# Mutating a nanobody against FlgN

The starting design is a 118-residue nanobody (VHH) that rests on a largely helical surface of its target, the FlgN protein from Bacillota, using all three CDRs and part of its framework.

Target sequence: MSARSIIEYMKRQDELHQQLIEAGKDKRQAILDNDVERLTAVMTKENRLLKQVAETEALRQGAADDFLREKGIRSQLQLTVTEMTRLVFNPEEKTELQDVQQQLMDRLIELKELNAINRELIEQSLAFIDYSLNLLVSRPEDDLLYQHPKHQNPAGKGRSMFDTRA

Starting design: QVQLVESGGGLVQPGGSLRLSCAASGFTFSDYVMNWYRQVPGQGLEWVTSIFTDGSISYADSVKGRFTVSRDNPKSTVSLQMNSLKPEDTGVYYCMAVLAGRPPIKHWGQGTQVTVSS

Predicted starting complex, target first:
Amino acid sequence: MSARSIIEYMKRQDELHQQLIEAGKDKRQAILDNDVERLTAVMTKENRLLKQVAETEALRQGAADDFLREKGIRSQLQLTVTEMTRLVFNPEEKTELQDVQQQLMDRLIELKELNAINRELIEQSLAFIDYSLNLLVSRPEDDLLYQHPKHQNPAGKGRSMFDTRA
Amino acid sequence: QVQLVESGGGLVQPGGSLRLSCAASGFTFSDYVMNWYRQVPGQGLEWVTSIFTDGSISYADSVKGRFTVSRDNPKSTVSLQMNSLKPEDTGVYYCMAVLAGRPPIKHWGQGTQVTVSS
């Protein structure tokens, strides 16, 4: 059993992560446009891709286990891709494995950054919706707590009017 | 009892076609990624194609455009249509099923021989 299968599964992972990056860009635009239908469609696509990522990882682990078993190495040890690369002696396969590992790492860094941006944009949108709903709910009601909103003082806060430099 | 049984192998001339079939039993077929691998003489075990649980498909570069995989979940079968066969496609073709998880669950068939002879 050669490392070829492992390399092909890692190339599949790289392709899937590129698709996740493209979906993340579409997600960002859907959030900016307040386009709920587009956002829902993108999130459905993301869930499908994440399932394929998990399924591809299962294939990679199985191929890695088979590779180690053929070499006489006990499958109780779970090796990193870097550690497995040291066991690959074919120069072309070793280079291909190292290259796809680096490309996948670069994809993961880009995807992490994009996910952080999208999370921030969603949180800002939710905070705006929550603020707007509080104004609507509070205005027509005899809500006696207008002046004592526990949630207005970052409460325990900080700067507070009780700063007693005196 | 889990079983994967391949069929449809045989001897074919270059440029010919074969259709392989893999009948599965003993597990929830629709939850598994279905795969074709081949043992090529003088090479290790080589991945050929995967068909994922959502029906999406991935092919090895060496077979893309010539091979077509399909699955029939109600019949618990996966098929591989092999066209424009080449001598380098000669080998034992294995069906393999994987359920994602920790650890993943993997089942292998016994294989079917494909020989492309000129």

Numbering runs sequentially along each chain and follows no antibody scheme. Structures and changes in binding are all predictions, and none has been measured.

In CDR1, Val33 lies against target Glu55 and Leu59. In CDR2, Phe52 covers target Arg12, Glu55 and Leu59, Thr53 hydrogen-bonds to target Lys51 and Glu55, and Asp54 to target Gln52. In CDR3, Val98, Ala100 and Pro104 line the stretch formed by target Glu55, Ala58 and Leu59, while Lys106 forms a salt bridge with target Asp66. Framework residues Tyr37, Leu45 and Trp47 meet the target's N-terminal region at Met1, Glu8 and Tyr9.

Each design mutates the template, meaning the best binder so far, and is compared with it.

## 1. p.Phe52Lys and p.Ser56Gly

Combining p.Phe52Lys and p.Ser56Gly in CDR2 gives a large predicted loss. The template's Phe52 spans target Arg12, Glu55 and Leu59, whereas its Ser56 only grazes target Arg12 and Gln52. The mutant cannot be placed reliably on FlgN. Trading an aromatic ring for a positive charge near an arginine is a plausible cause, but glycine may also loosen the loop, and the effects cannot be separated.

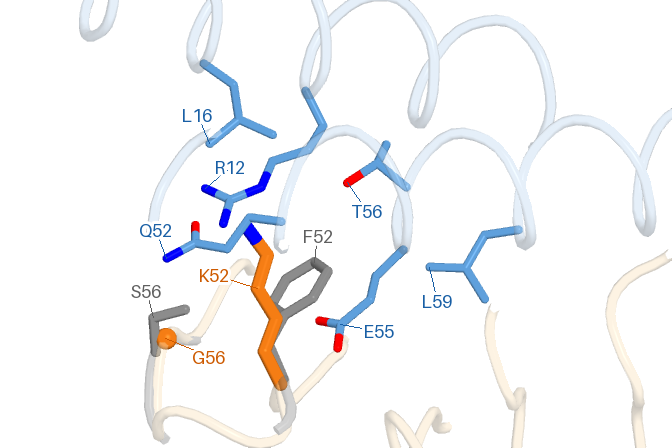
p.Phe52Lys and p.Ser56Gly, with old side chains in gray, new in orange, and target residues including Arg12, Glu55 and Leu59 in blue. Dashes in these pictures mark polar contacts in a single prediction; the text follows the consensus of the predictions, so the two can differ.

## 2. p.Ser50Asp and p.Thr53Ala

With p.Ser50Asp and p.Thr53Ala, both in CDR2, the design underperforms heavily in silico. No dependable complex emerges. Alanine lacks the hydroxyl of binder Thr53, which hydrogen-bonds to target Lys51 and Glu55, and aspartate brings a charge to where binder Ser50 sits loosely beside target Tyr9 and Leu59. Either could be responsible.

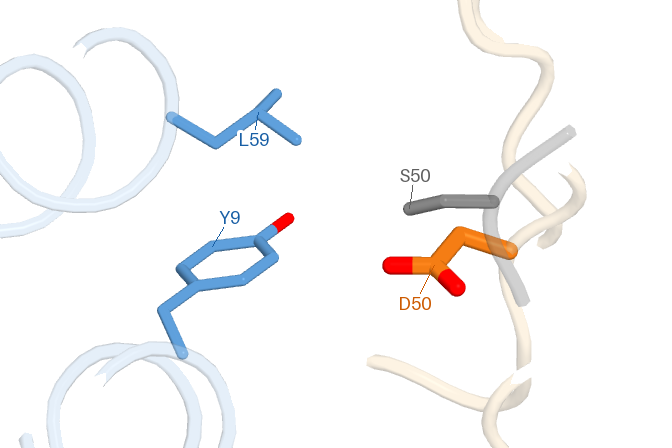
p.Ser50Asp beside target Tyr9 and Leu59.

## 3. p.Val33Ala

On its own, p.Val33Ala in CDR1 produces a large predicted loss. Valine rests against target Glu55 and Leu59, and with alanine the binder's position becomes uncertain. The starting interface may depend on the nonpolar surface that the shorter side chain gives up.

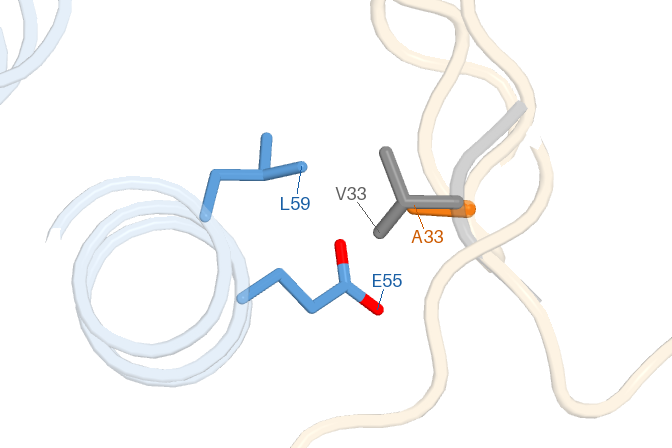
p.Val33Ala with target Glu55 and Leu59.

## 4. p.Thr53Ser

The CDR2 mutation p.Thr53Ser leaves predicted binding about level and is not adopted. Serine keeps the hydrogen bond to target Glu55, though it loses threonine's packing on that residue and its bond to target Lys51. This suggests that the hydroxyl matters more here than the methyl group.

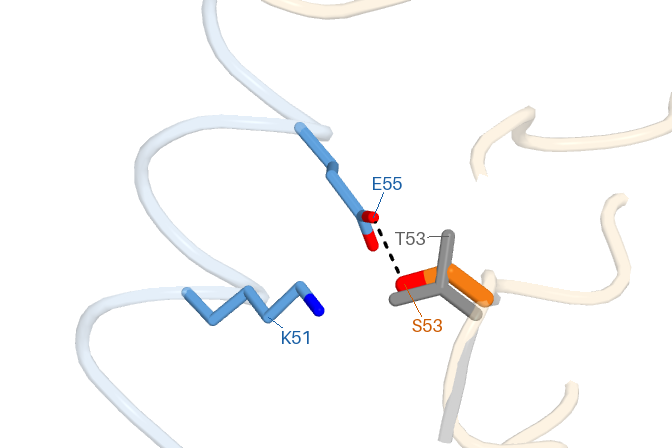
p.Thr53Ser with target Lys51 and Glu55.

## 5. p.Pro104Leu

A large predicted loss follows p.Pro104Leu in CDR3. The proline sits on target Ala58, and the leucine design has no trustworthy placement. Proline restricts the backbone, so it may hold the loop in a useful shape, or leucine may simply be too bulky so close to the helix.

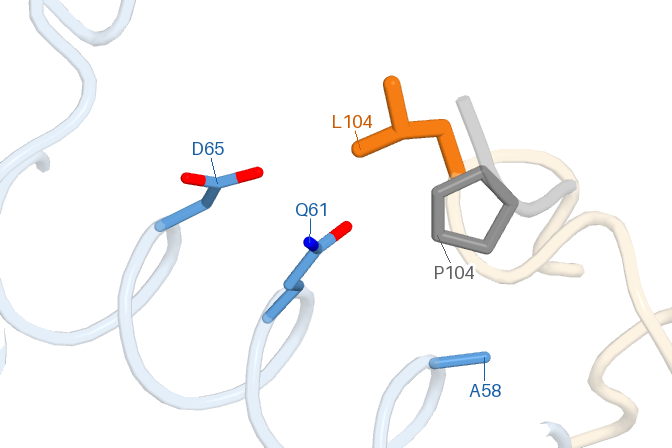
p.Pro104Leu near target Ala58, Gln61 and Asp65.

## 6. p.Ser50Ala and p.Ser56Asp

The design carrying p.Ser50Ala and p.Ser56Asp underperforms by a wide margin in silico. Both CDR2 serines make only glancing contact, Ser50 with target Tyr9 and Leu59, and Ser56 with target Arg12 and Gln52. The mutant yields no reliable complex, and such light contacts do not explain a loss of this size.

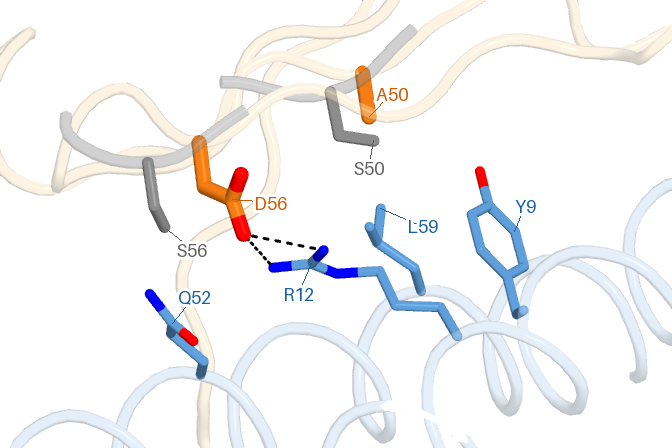
p.Ser50Ala and p.Ser56Asp among target Tyr9, Arg12, Gln52 and Leu59.

## 7. p.Ser58Leu and p.Val98Ala

Together, p.Ser58Leu in CDR2 and p.Val98Ala in CDR3 bring a large predicted gain, and this design becomes the template. Binder Ser58 hardly reaches target Arg12, but leucine lies across target Glu8, Tyr9 and Arg12. An aromatic ring and the carbon stems of charged residues can offer a good surface for such a nonpolar side chain. Meanwhile, binder Val98 gives up its packing on target Ala58 and Leu59, with alanine only brushing the latter.

The surrounding interface shifts too. Target Tyr9 now hydrogen-bonds to binder Ser50 instead of Tyr37, and packs against binder Phe52 instead of Trp47. Phe52 also gains target Thr56, while binder Asp54 loses its hydrogen bond to target Gln52. The leucine's new packing is an appealing explanation, but the smaller alanine may let the binder settle differently, so neither mutation can be credited alone.

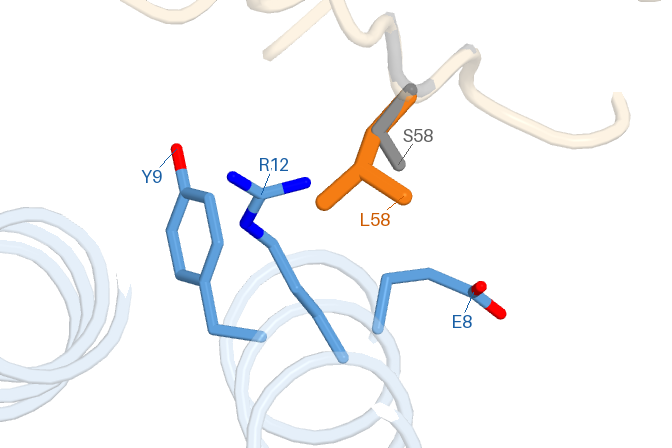
p.Ser58Leu with target Glu8, Tyr9 and Arg12.

## 8. p.Ala100Pro

Introducing p.Ala100Pro into CDR3 causes a large predicted loss. The alanine lies near the target helix bearing Ala54, Glu55 and Ala58, and the proline design cannot be positioned with confidence. Proline removes a backbone NH and narrows the available backbone angles, which may distort this part of the loop.

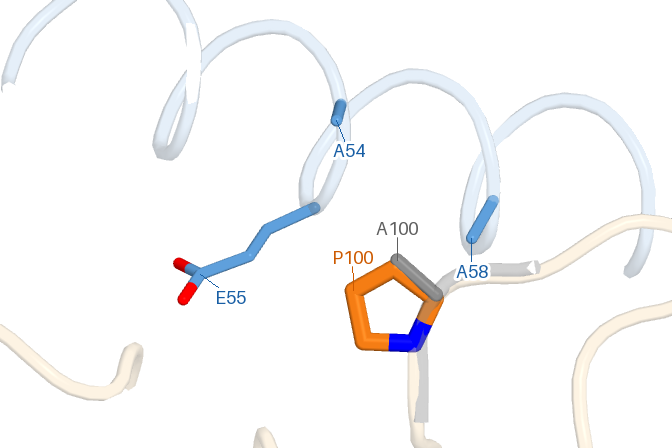
p.Ala100Pro near target Ala54, Glu55 and Ala58.

## 9. p.Ser56Glu

With p.Ser56Glu in CDR2, the binder greatly underperforms the template in silico. In this template the serine hydrogen-bonds to target Arg12. Glutamate might be expected to form a salt bridge there, yet it merely rests against the arginine. The longer side chain probably cannot reproduce serine's geometry, so an opposite charge nearby is no guarantee of a gain.

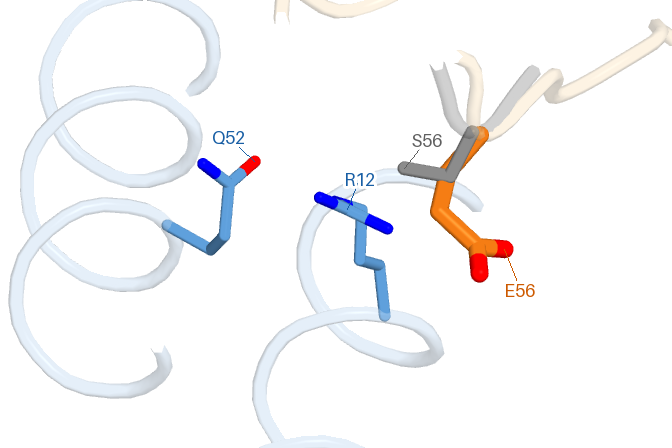
p.Ser56Glu with target Arg12 and Gln52.

## 10. p.Val33Ala

Applied to the current template, p.Val33Ala makes essentially no predicted difference, and valine stays. Alanine maintains the packing on target Glu55 and Leu59, while binder Ala98 gains contact with target Leu59 and binder Ala100 with target Ala54. The same mutation is very costly in design 3. The rearranged interface seems able to close around a smaller residue, a reminder that a mutation's effect depends on its background.

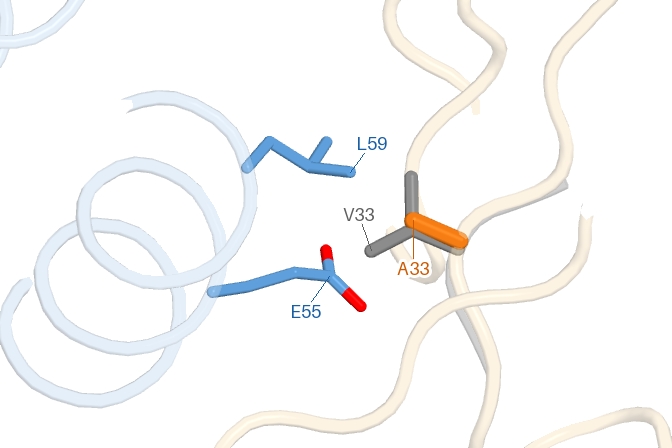
p.Val33Ala beside target Glu55 and Leu59.

## 11. p.Ser50Val

The result of p.Ser50Val in CDR2 is a large predicted loss. The template's Ser50 hydrogen-bonds to target Tyr9, and the valine design finds no convincing fit. Valine has no hydroxyl and adds a branch close to the backbone, so both a lost bond and crowding are possible causes.

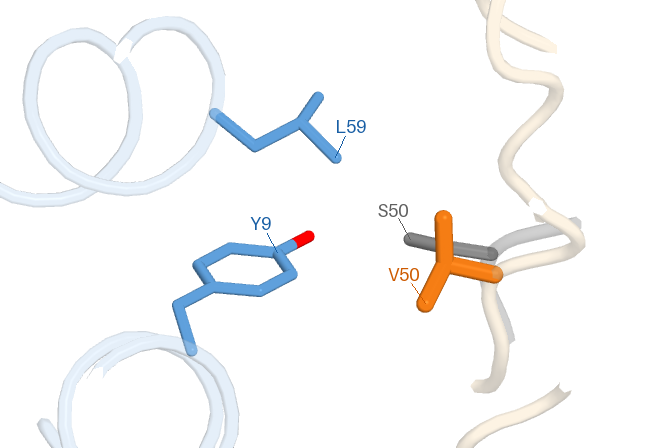
p.Ser50Val with target Tyr9 and Leu59.

## 12. p.Thr53Ala

Tested alone, p.Thr53Ala underperforms severely in silico. In the template, this CDR2 threonine hydrogen-bonds to target Gln52 and Glu55, and also engages Glu55 through its backbone and by packing. With alanine, the bound arrangement is unresolved. Since serine is tolerated in design 4, albeit on the earlier template, the missing hydroxyl is the likeliest reason.

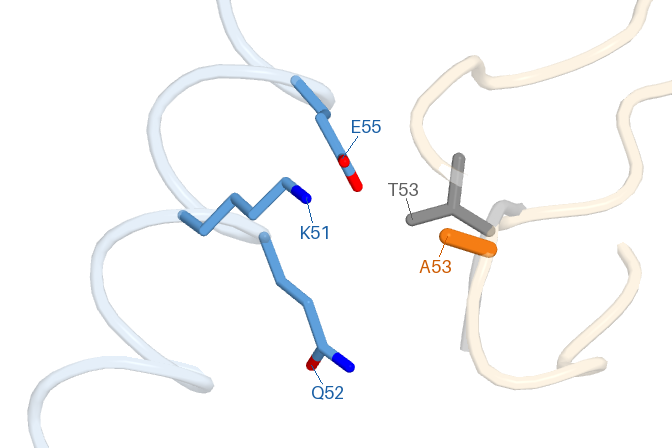
p.Thr53Ala with target Lys51, Gln52 and Glu55.

## 13. p.Val33Thr and p.Gly101Ala

Pairing p.Val33Thr in CDR1 with p.Gly101Ala in CDR3 is roughly neutral in silico, and neither is carried forward. Threonine, similar in shape to valine, still meets target Leu59 but no longer packs against target Glu55. Binder Gly101 only skims target Ala58, and alanine there makes no lasting contact. Both changes appear tolerated, although opposing effects could be cancelling.

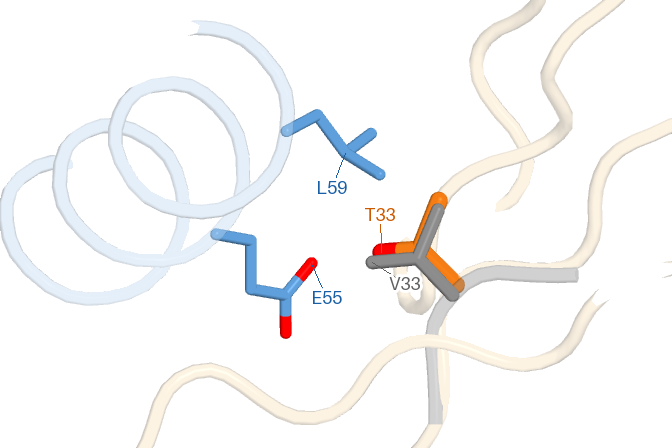
p.Val33Thr with target Glu55 and Leu59.

## 14. p.Ser50Ile

The CDR2 mutation p.Ser50Ile leads to a large predicted loss. Isoleucine cannot supply serine's hydrogen bond to target Tyr9, and the binder again lacks a well-defined position. This agrees with the valine result and points to a need for a small hydroxyl-bearing residue. The aspartate and alanine designs fit that reading, though each carries a second mutation and predates this bond.

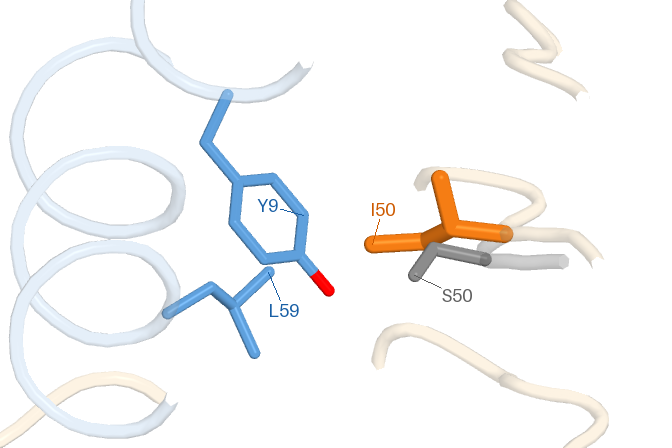
p.Ser50Ile beside target Tyr9 and Leu59.

## 15. p.Lys106Arg

With p.Lys106Arg in CDR3, the design outperforms the template in silico and replaces it. Arginine preserves lysine's salt bridge to target Asp66 and adds packing on target Gly62, where the absence of a side chain leaves the helix surface open. Elsewhere, binder Ala100 gains target Ala54, binder Phe52 loses target Tyr9, and binder Asp54 loses a salt bridge to target Arg12. The added packing may outweigh these losses and the new arginine's closeness to the like charge of target Arg69.

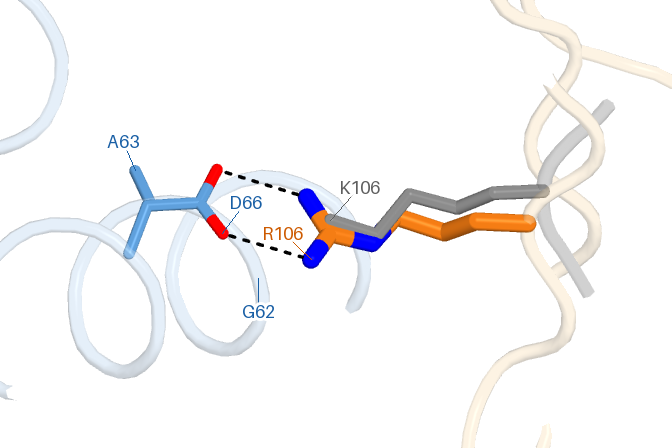
p.Lys106Arg with target Gly62, Ala63 and Asp66.

## 16. p.Phe52Tyr

A predicted loss accompanies p.Phe52Tyr in CDR2, so phenylalanine stays. Tyrosine keeps target Glu55 and Thr56, hydrogen-bonds to the latter and reaches target Gln52, but it leaves target Arg12 and Leu59. Binder Ser56 also loses its bond to target Arg12, and binder Leu58 its packing on target Tyr9. New contacts from binder Tyr37 to target Tyr9 and binder Pro104 to target Gln61 apparently do not compensate. Accommodating the hydroxyl may pull the ring away from a better position.

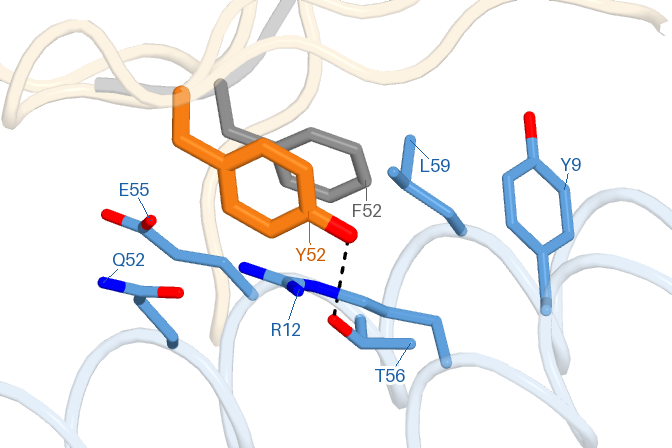
p.Phe52Tyr among target Tyr9, Arg12, Gln52, Glu55, Thr56 and Leu59.

## The final design

The best design overall is design 15, which carries p.Ser58Leu, p.Val98Ala and p.Lys106Arg. It shows a large predicted gain over the start, and its interface is modelled with confidence.

Final sequence: QVQLVESGGGLVQPGGSLRLSCAASGFTFSDYVMNWYRQVPGQGLEWVTSIFTDGSILYADSVKGRFTVSRDNPKSTVSLQMNSLKPEDTGVYYCMAALAGRPPIRHWGQGTQVTVSS

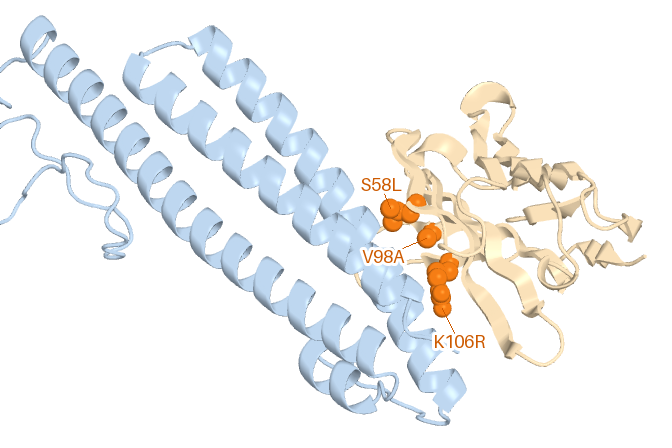
The whole final complex, with the target in pale blue, the binder in pale orange and the side chains that differ from the start as orange spheres.

## What FlgN wants from a binder

The predictions favor an interface centred on CDR2, bridging target Tyr9 and Arg12 on one side and target Gln52 to Leu59 on the other. They prefer phenylalanine at binder position 52 and short hydroxyl-bearing residues around it: Ser50 for target Tyr9, Thr53 (or perhaps serine) for target Glu55, and Ser56 for target Arg12. Binder Leu58 and Ala98 are favored as a pair, and arginine is preferred to lysine at binder position 106, facing target Gly62 and Asp66.

Binder position 33 suits a small side chain against target Leu59, with alanine tolerated only once Leu58 and Ala98 are present. On the binder, the predictions argue against branched nonpolar residues at 50, tyrosine at 52, removing the hydroxyl at 53 and glutamate at 56. In CDR3, they favor keeping Pro104 and avoiding a new proline at 100.